Target, the oleate-induced peroxisomal protein POX18 from Candida maltosa: SVEVDGFNASPLFKELHEGLADKSKAEEAVKAVNAVIVITLKNKEGKEQSWVLDLKKAGTLAKVDGAAPKGDVQLILKDVDFVKLANNKVNGQKLFMNGKLKVKGNMMKATAIESVFKKLDPRPKL

Starting binder, an antibody Fv made of VH and VL: VH: EVQLVQSGAEVKKPGESLKISCKGSGYDFDGSQYGWVRQMPGKGLEWMGIIIPYWDATRYSPSFQGQVTISADKSITTAYLQWSSLKASDTAMYYCARFDYENGNTIAYWGQGTLVTVSS VL: DIVMTQTPLSSPVTLGQPASISCRSSQSLDDSIGGTELSWLQQRPGQPPRLLIYKVSNRYSGVPDRFSGSGAGTDFTLKISRVEAEDVGVYYCMQDNYNPYTFGGGTKVEIK

Modelled complex:
Amino acid sequence: SVEVDGFNASPLFKELHEGLADKSKAEEAVKAVNAVIVITLKNKEGKEQSWVLDLKKAGTLAKVDGAAPKGDVQLILKDVDFVKLANNKVNGQKLFMNGKLKVKGNMMKATAIESVFKKLDPRPKL
Amino acid sequence: EVQLVQSGAEVKKPGESLKISCKGSGYDFDGSQYGWVRQMPGKGLEWMGIIIPYWDATRYSPSFQGQVTISADKSITTAYLQWSSLKASDTAMYYCARFDYENGNTIAYWGQGTLVTVSS
Amino acid sequence: DIVMTQTPLSSPVTLGQPASISCRSSQSLDDSIGGTELSWLQQRPGQPPRLLIYKVSNRYSGVPDRFSGSGAGTDFTLKISRVEAEDVGVYYCMQDNYNPYTFGGGTKVEIK
Repeated sequence: SVEVDGFNASPLFKELHEGLADKSKAEEAVKAVNAVIVITLKNKEGKEQSWVLDLKKAGTLAKVDGAAPKGDVQLILKDVDFVKLANNKVNGQKLFMNGKLKVKGNMMKATAIESVFKKLDPRPKL
Repeated sequence: EVQLVQSGAEVKKPGESLKISCKGSGYDFDGSQYGWVRQMPGKGLEWMGIIIPYWDATRYSPSFQGQVTISADKSITTAYLQWSSLKASDTAMYYCARFDYENGNTIAYWGQGTLVTVSS
Repeated sequence: DIVMTQTPLSSPVTLGQPASISCRSSQSLDDSIGGTELSWLQQRPGQPPRLLIYKVSNRYSGVPDRFSGSGAGTDFTLKISRVEAEDVGVYYCMQDNYNPYTFGGGTKVEIK
């Protein structure tokens, strides 16, 4: 499972994981993004958790047990800010400028996550 | 090989403007993070701010917010530090630095420094 | 802002003897998302800073193995097992866990 108790991002990761089970959607996402994206979140209680979105080869989303891999880019931020990013309420540039996002790796790949969520999350936006 | 080459020393008067440069060599300038560090004469290092050229996004240390402008020109792989009106207290050595993502995403590449002297 | 306090301010050392430099942060660096980002830099006279150690204990490429870093929480240490003449200079700790990034005040290592 990609869901983790105490993370507001869990329903989003569930939808992404289920969306990527569709091979056609997974292949489209890999072609569009061509990157391994590591997402490291800290929740309200201070718990850290990472996920690996492999959109370079496998077309999968997995929860990380142990040390997070390097990836092409790693996004490090609070759980609540990630949900805002995923729901298009804020962008990565603004989060970075406000000190709410740490980005490691290829910065040109840092915006790819918003495109992925738009394509793979069927939930209506508010 | 990553190299950071800074513009030459400057002697200025208070109130004058100044823009100093840091030219990065190697590919992927846009995707990298670049910082500026001040070292006042006989003093330690102070972080001034950072830019990600791909996003044209800057983040300043609070004491430098509004005091300097950090910018970049991706077409010539160059980062800049700029003052609109210099003060004598701006006399210092200024270093640009680049993060090395492959080896821990930490500040590993440093320019040679640009000495700025501001005096009447 | 996280204050990084270094001791000693000056460390005169006999050639070939060890040196130990301490850095204390005003809050724990272990609580940061993504790990502990504590680095050690060397600035030789008249030169720009040079990265020695990153993420507390990892030697950067080309750094001699006489340099080692350790620590956790708020307390970090750089050790030079056998000081050589080329090790003269000022050593800084730096954190980039929290914005703004901050440096320690520096420790001057010199041969007595």

The site on POX18 combines a largely hydrophobic helical patch, around Phe96, Met97, Met107 and Met108, with strands bearing the charged Lys42, Glu48, Lys102 and Lys104. VH covers the patch, while VL faces the strands. Binder residues are marked VH or VL, and unmarked residues belong to the target. Numbering runs sequentially along each chain and follows no antibody scheme.

All structures and binding effects here are a model's computed guesses, presumably sensible but never measured.

## Variant 1: VL position 33

The starting binder is the first working design. What does the swap VL I33D do to it?

Prediction: The variant is predicted to bind far worse. VL Ile33, in CDR-L1, rests against Lys42, Glu48 and Ile76, and its backbone hydrogen-bonds to Glu48. With aspartate, the binder cannot be placed reliably. A short acid may both forfeit the nonpolar contact and repel Glu48.

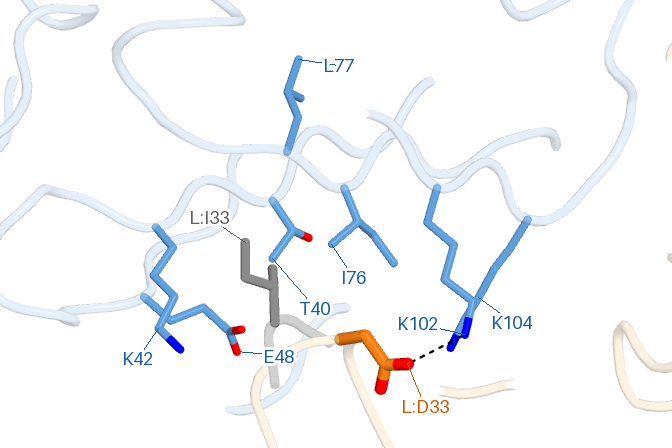
VL I33D near Lys42, Glu48 and Ile76, with the old side chain gray, the new one orange and target residues blue. Only one of the repeated predictions is pictured each time, with dashes for its possible hydrogen bonds; the text follows the consensus of the predictions, so the two can differ.

## Variant 2: VH position 33

How does VH Q33L, in CDR-H1, affect binding?

Prediction: The modelled interaction gets much weaker. VH Gln33 hydrogen-bonds to the backbone of Val103 and lies against Met107. Leucine is similar in size but cannot make that bond, a plausible cause, although the variant yields no dependable structure to inspect.

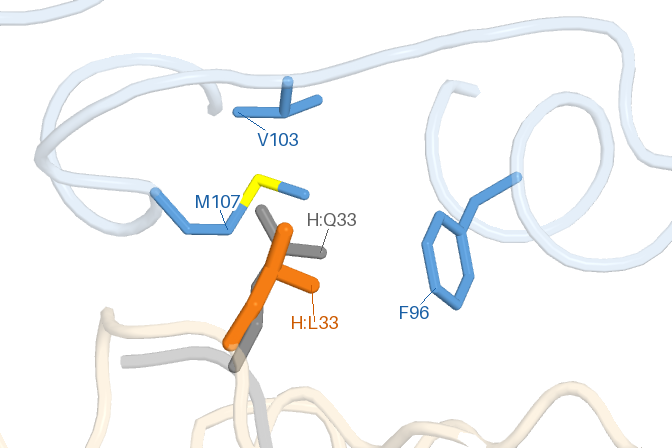
VH Q33L with target Phe96, Val103 and Met107.

## Variant 3: VH position 57

What happens when VH A57Y adds an aromatic ring to CDR-H2?

Prediction: This swap is predicted to weaken binding greatly. The methyl group of VH Ala57 sits against Phe96 and Met97, whereas tyrosine leaves the binding arrangement uncertain. There is presumably too little room for a ring against this helix.

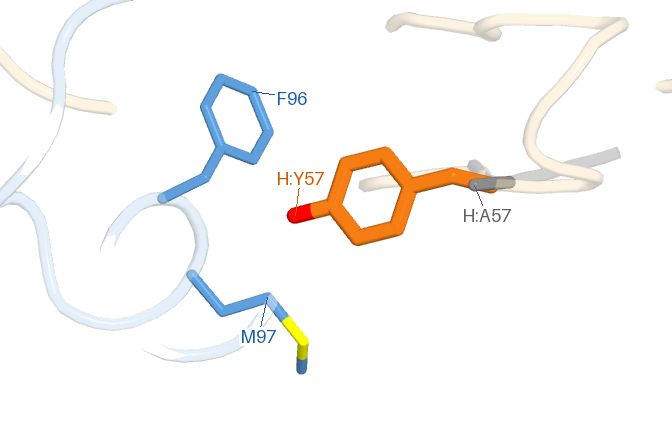
VH A57Y beside target Phe96 and Met97, with the old binder laid onto the new pose.

## Variant 4: VH position 59

What follows from reversing a CDR-H2 charge with VH R59E?

Prediction: The design is predicted to bind worse. VH Arg59 lies along Phe96 and hydrogen-bonds to its backbone, while glutamate only grazes Met97. The binder shifts, gaining some contact with the target's methionines but losing the VH Gln33 bond to Val103 and the VH Ile50 contact with Phe96. Arginine's long side chain may help seat VH on the patch.

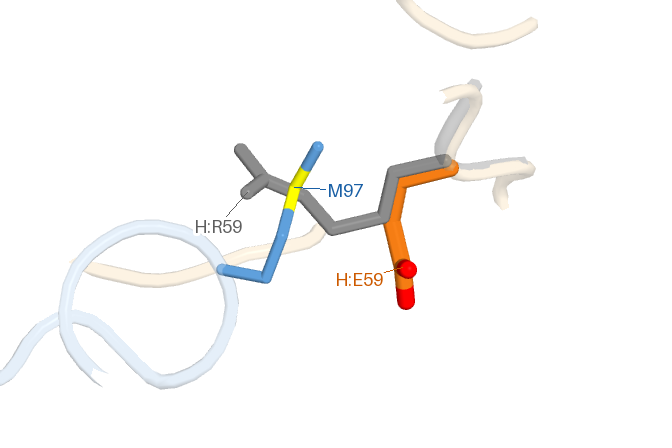
VH R59E near target Met97, with the old binder superimposed on the new pose.

## Variant 5: CDR-H2, CDR-H3 and CDR-L1

How do VH Y54V, VH E102T, VH N105D and VL I33R fare together?

Prediction: The modelled interaction stays about the same, so the working design is unchanged. VH Val54 meets Met107 and Thr111 as well as Met108, and VH Asp105 adds a hydrogen bond to the Gly105 backbone. VH Thr102 replaces a salt bridge to Lys70 with a backbone hydrogen bond. VL Arg33 stays by Glu48 but leaves Lys42 and Ile76 for Thr40, Gln49 and Gln74. Gains and losses may cancel.

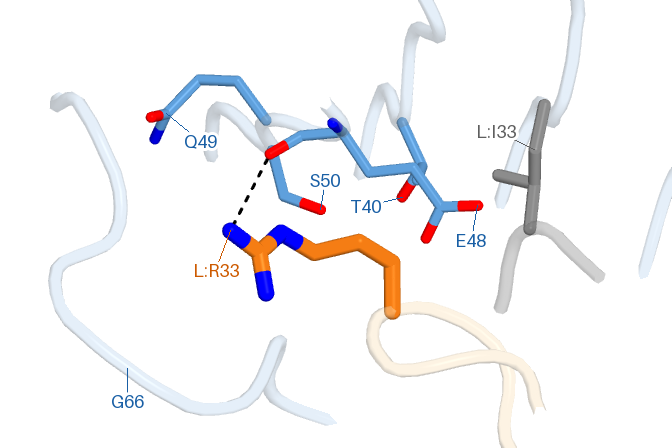
VL I33R near target Thr40, Glu48 and Gln49, with the old binder overlaid on the new pose.

## Variant 6: VH position 105

What does VH N105D, in CDR-H3, do alone?

Prediction: It is predicted to strengthen binding, and it enters the working design. Aspartate lies against Lys104 as asparagine does. Nearby, Lys70 trades its salt bridge with VH Glu102 for a hydrogen bond to the VH Tyr101 backbone. A negative charge probably suits this lysine-rich area, though no new salt bridge appears. The other swaps in variant 5 may mask the benefit.

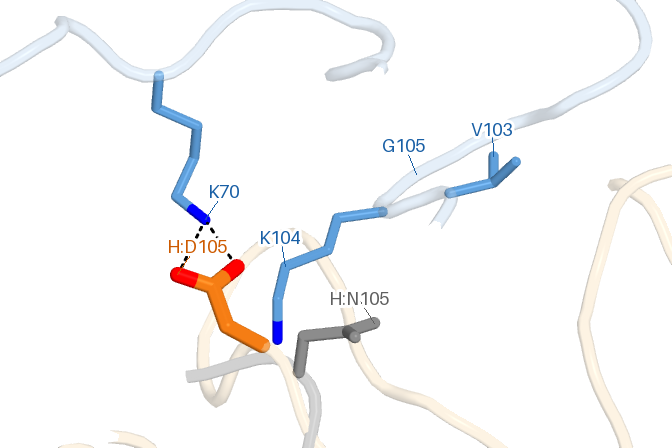
VH N105D with target Lys70, Lys104 and Gly105.

## Variant 7: CDR-H1, CDR-H2 and CDR-L1

What comes of adding VH G31A, VH T58A, VL I33R and VL G34D?

Prediction: The variant is predicted to bind better, and all four swaps carry forward. VL Asp34 forms a salt bridge with Lys104 in place of glycine's backbone bond to Glu48. VL Arg33 gives up isoleucine's contacts around Lys42 and Ile76 to hydrogen-bond with Glu48 and Gly66. VH Ala31 keeps the backbone bond to Met107, and VH position 58 stays peripheral.

Charge matching in CDR-L1 is a plausible cause, but no swap is isolated. VH Arg59 loses its hydrogen bond to Phe96, so that bond seems dispensable.

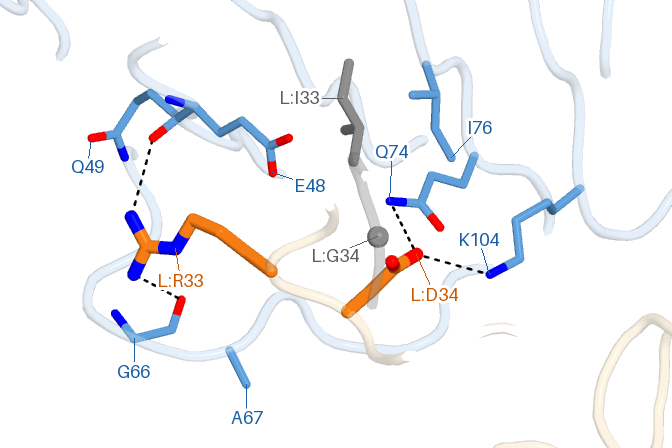
VL I33R and VL G34D near target Glu48, Gly66 and Lys104, with the old binder laid onto the new pose.

## Variant 8: VH position 31

How does the design respond to a larger side chain, VH A31L?

Prediction: The modelled interaction gets weaker. Leucine retains alanine's backbone bond to Met107 and reaches Met108, and new hydrogen bonds appear elsewhere. However, VH Trp55 loses its backbone bond to Gln93. The bulk may nudge CDR-H2, though these mixed changes do not settle the cause.

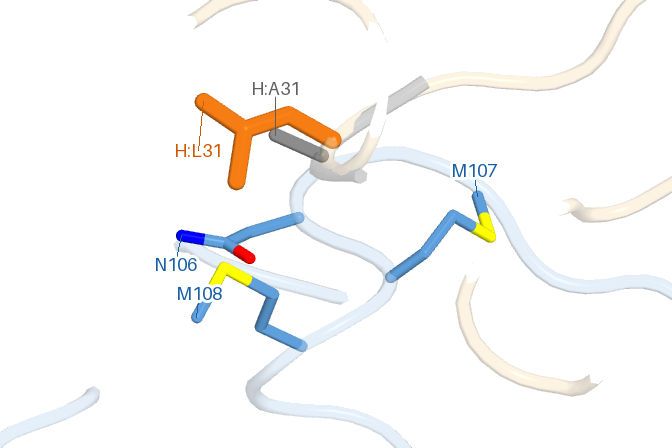
VH A31L beside target Asn106, Met107 and Met108.

## Variant 9: Two reversions and two tyrosines

What is the joint effect of VH A31G, VH Y54H, VH Y101D and VL R33I?

Prediction: Together they are predicted to weaken binding. VH Gly31 still bonds to Met107, and VH His54 touches Met107 as well as Met108. VH Asp101 lacks tyrosine's contact with Asn106, while VL Ile33 cannot make arginine's side-chain bonds to the Glu48 and Gly66 backbones. VH Ile50 also leaves Phe96. Any of these losses could contribute.

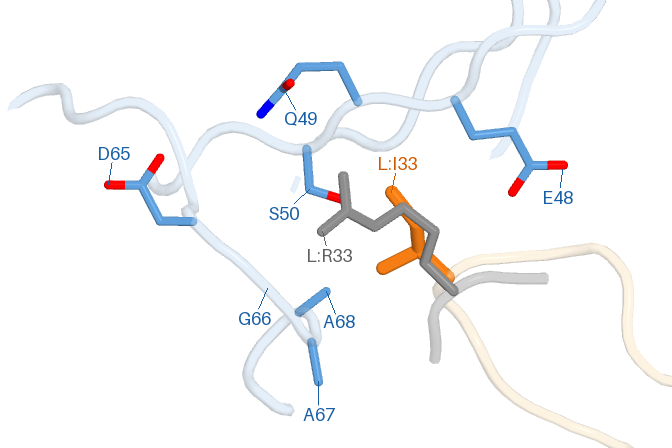
VL R33I with target Glu48, Gln49, Gly66, Ala67 and Ala68.

## Variant 10: VH position 101

What does VH Y101K do by itself?

Prediction: With lysine, the design is predicted to bind worse. The backbone bond to Lys70 and the contact with Gly105 survive, but contact with Asn106 goes. Despite new hydrogen bonds elsewhere, VH Ile50 again parts from Phe96. Tyrosine's broad ring probably covers this target loop better than a slender side chain can.

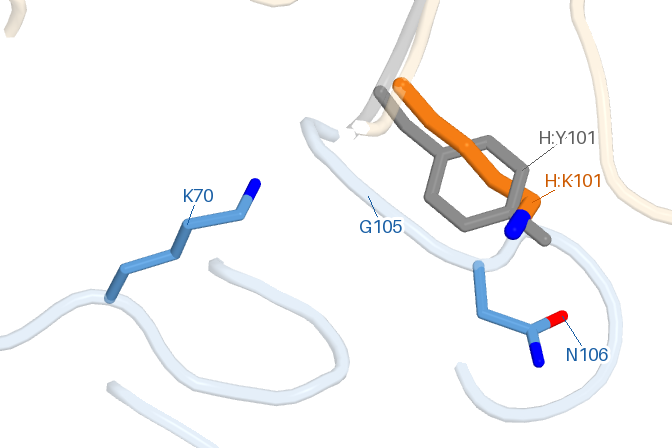
VH Y101K against target Lys70, Gly105 and Asn106.

## Variant 11: VH position 54

How does VH Y54V behave without accompanying swaps?

Prediction: The modelled interaction gets slightly stronger, and valine joins the working design. Tyrosine leans on Met108, whereas valine only brushes Met107, and VH Ala57 gains contact with Gln93. A smaller residue may let CDR-H2 settle, although the contacts offer only a thin explanation.

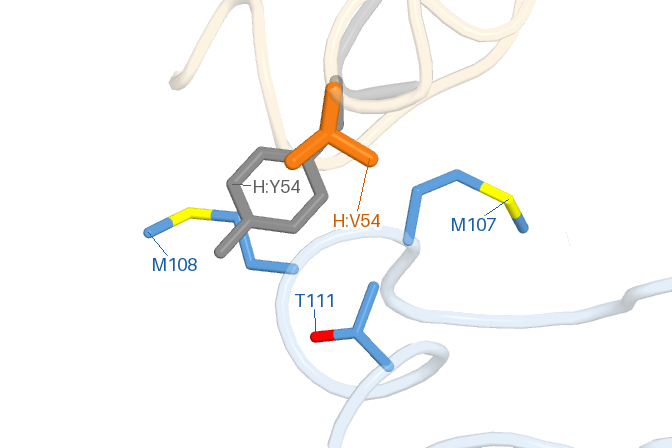
VH Y54V near target Met107, Met108 and Thr111.

## Variant 12: Three charges and a ring

What results from VH R59I, VH D105L, VL K55S and VL Y101W?

Prediction: This combination is predicted to bind far worse. VH Ile59 keeps contact with Phe96 and adds Met97. VH Leu105 remains against Lys104, but without aspartate's charge or its bond to Gly105. VL Ser55 removes a positive charge near Lys104, yet neither it nor VL Trp101 engages the target steadily. The bonds from VH Gln33 to Val103 and VH Trp55 to Gln93 also vanish. Lost polar anchoring may be responsible, but no single swap can be blamed.

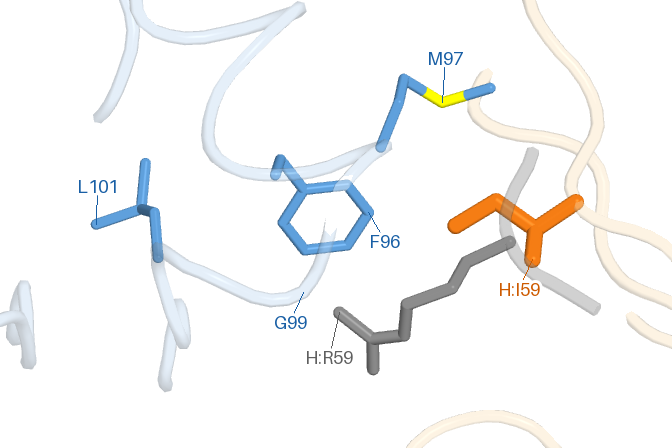
VH R59I with target Phe96, Met97, Gly99 and Leu101.

## Variant 13: CDR-H1, CDR-H3 and CDR-L3

Where do VH D30A, VH Y101T, VH E102S and VL N97R take the design?

Prediction: The modelled interaction probably gets weaker, so the working design stands. VH Ala30 has less contact with Met108 than aspartate does, VH Thr101 misses Asn106, and VH position 102 remains marginal. VL Arg97 brings a positive charge near Lys42. Thinner packing and repulsion could both play a part.

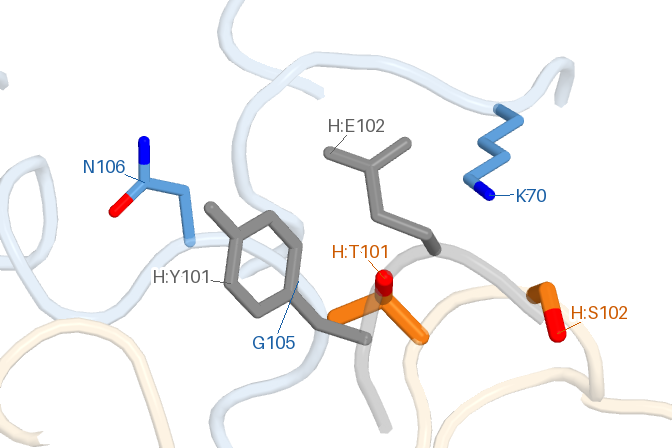
VH Y101T and VH E102S beside target Lys70, Gly105 and Asn106.

## Variant 14: The VH loops and CDR-L1

What happens with VH A31W, VH R59H, VH E102Q and VL R33A?

Prediction: These swaps are predicted to weaken binding sharply. In the working design, VL Arg33 now forms a salt bridge with Glu48 and reaches Lys42, Gln74 and Ile76, all of which alanine gives up. VH Trp31 meets Asn106 and Met108, while VH Tyr101 and VH Asp30 lose those respective contacts, which suggests crowding. VH His59 stays on Phe96, and VH Gln102 hardly engages Lys70. The individual effects cannot be separated.

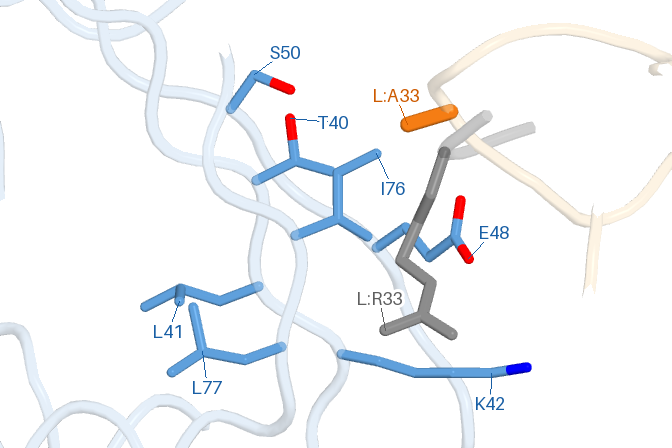
VL R33A near target Thr40, Lys42, Glu48 and Ile76.

## The resulting design

Variant 11 is the best overall and is predicted to bind far better than the start, with a confidently modelled interface. It carries VH G31A, Y54V, T58A and N105D, plus VL I33R and G34D.

Final sequence: VH: EVQLVQSGAEVKKPGESLKISCKGSGYDFDASQYGWVRQMPGKGLEWMGIIIPVWDAARYSPSFQGQVTISADKSITTAYLQWSSLKASDTAMYYCARFDYENGDTIAYWGQGTLVTVSS VL: DIVMTQTPLSSPVTLGQPASISCRSSQSLDDSRDGTELSWLQQRPGQPPRLLIYKVSNRYSGVPDRFSGSGAGTDFTLKISRVEAEDVGVYYCMQDNYNPYTFGGGTKVEIK

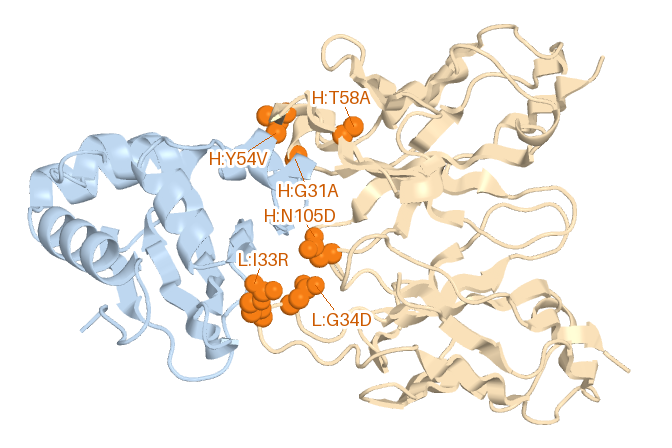
The whole final complex, with the target pale blue, the binder pale orange and side chains that differ from the start as orange spheres.

## What POX18 wants from a binder

On the helical patch, the predictions favor a close hydrophobic fit. VH Ile50, VH Ile52, VH Trp55 and VH Ala57 gather around Phe96, although the first three are never varied. The models prefer small residues at VH 31 and VH 57, arginine at VH 59 and, slightly, valine over tyrosine at VH 54. Beside the patch, they favor glutamine at VH 33 to bond with the Val103 backbone, and tyrosine at VH 101 to cover Gly105 and Asn106.

Along the strands, the predictions favor complementary charge. VH Asp105, VL Asp34 and VL Glu37 surround Lys104, VL Asp34 also pairs with Lys102, and VL Arg33 pairs with Glu48. Among these, only VH Asp105 is tested alone.

The predictions argue against an acid at VL 33 or VH 59, bulk at VH 31 or VH 57, a nonpolar replacement for VH Gln33, and giving up the ring at VH 101.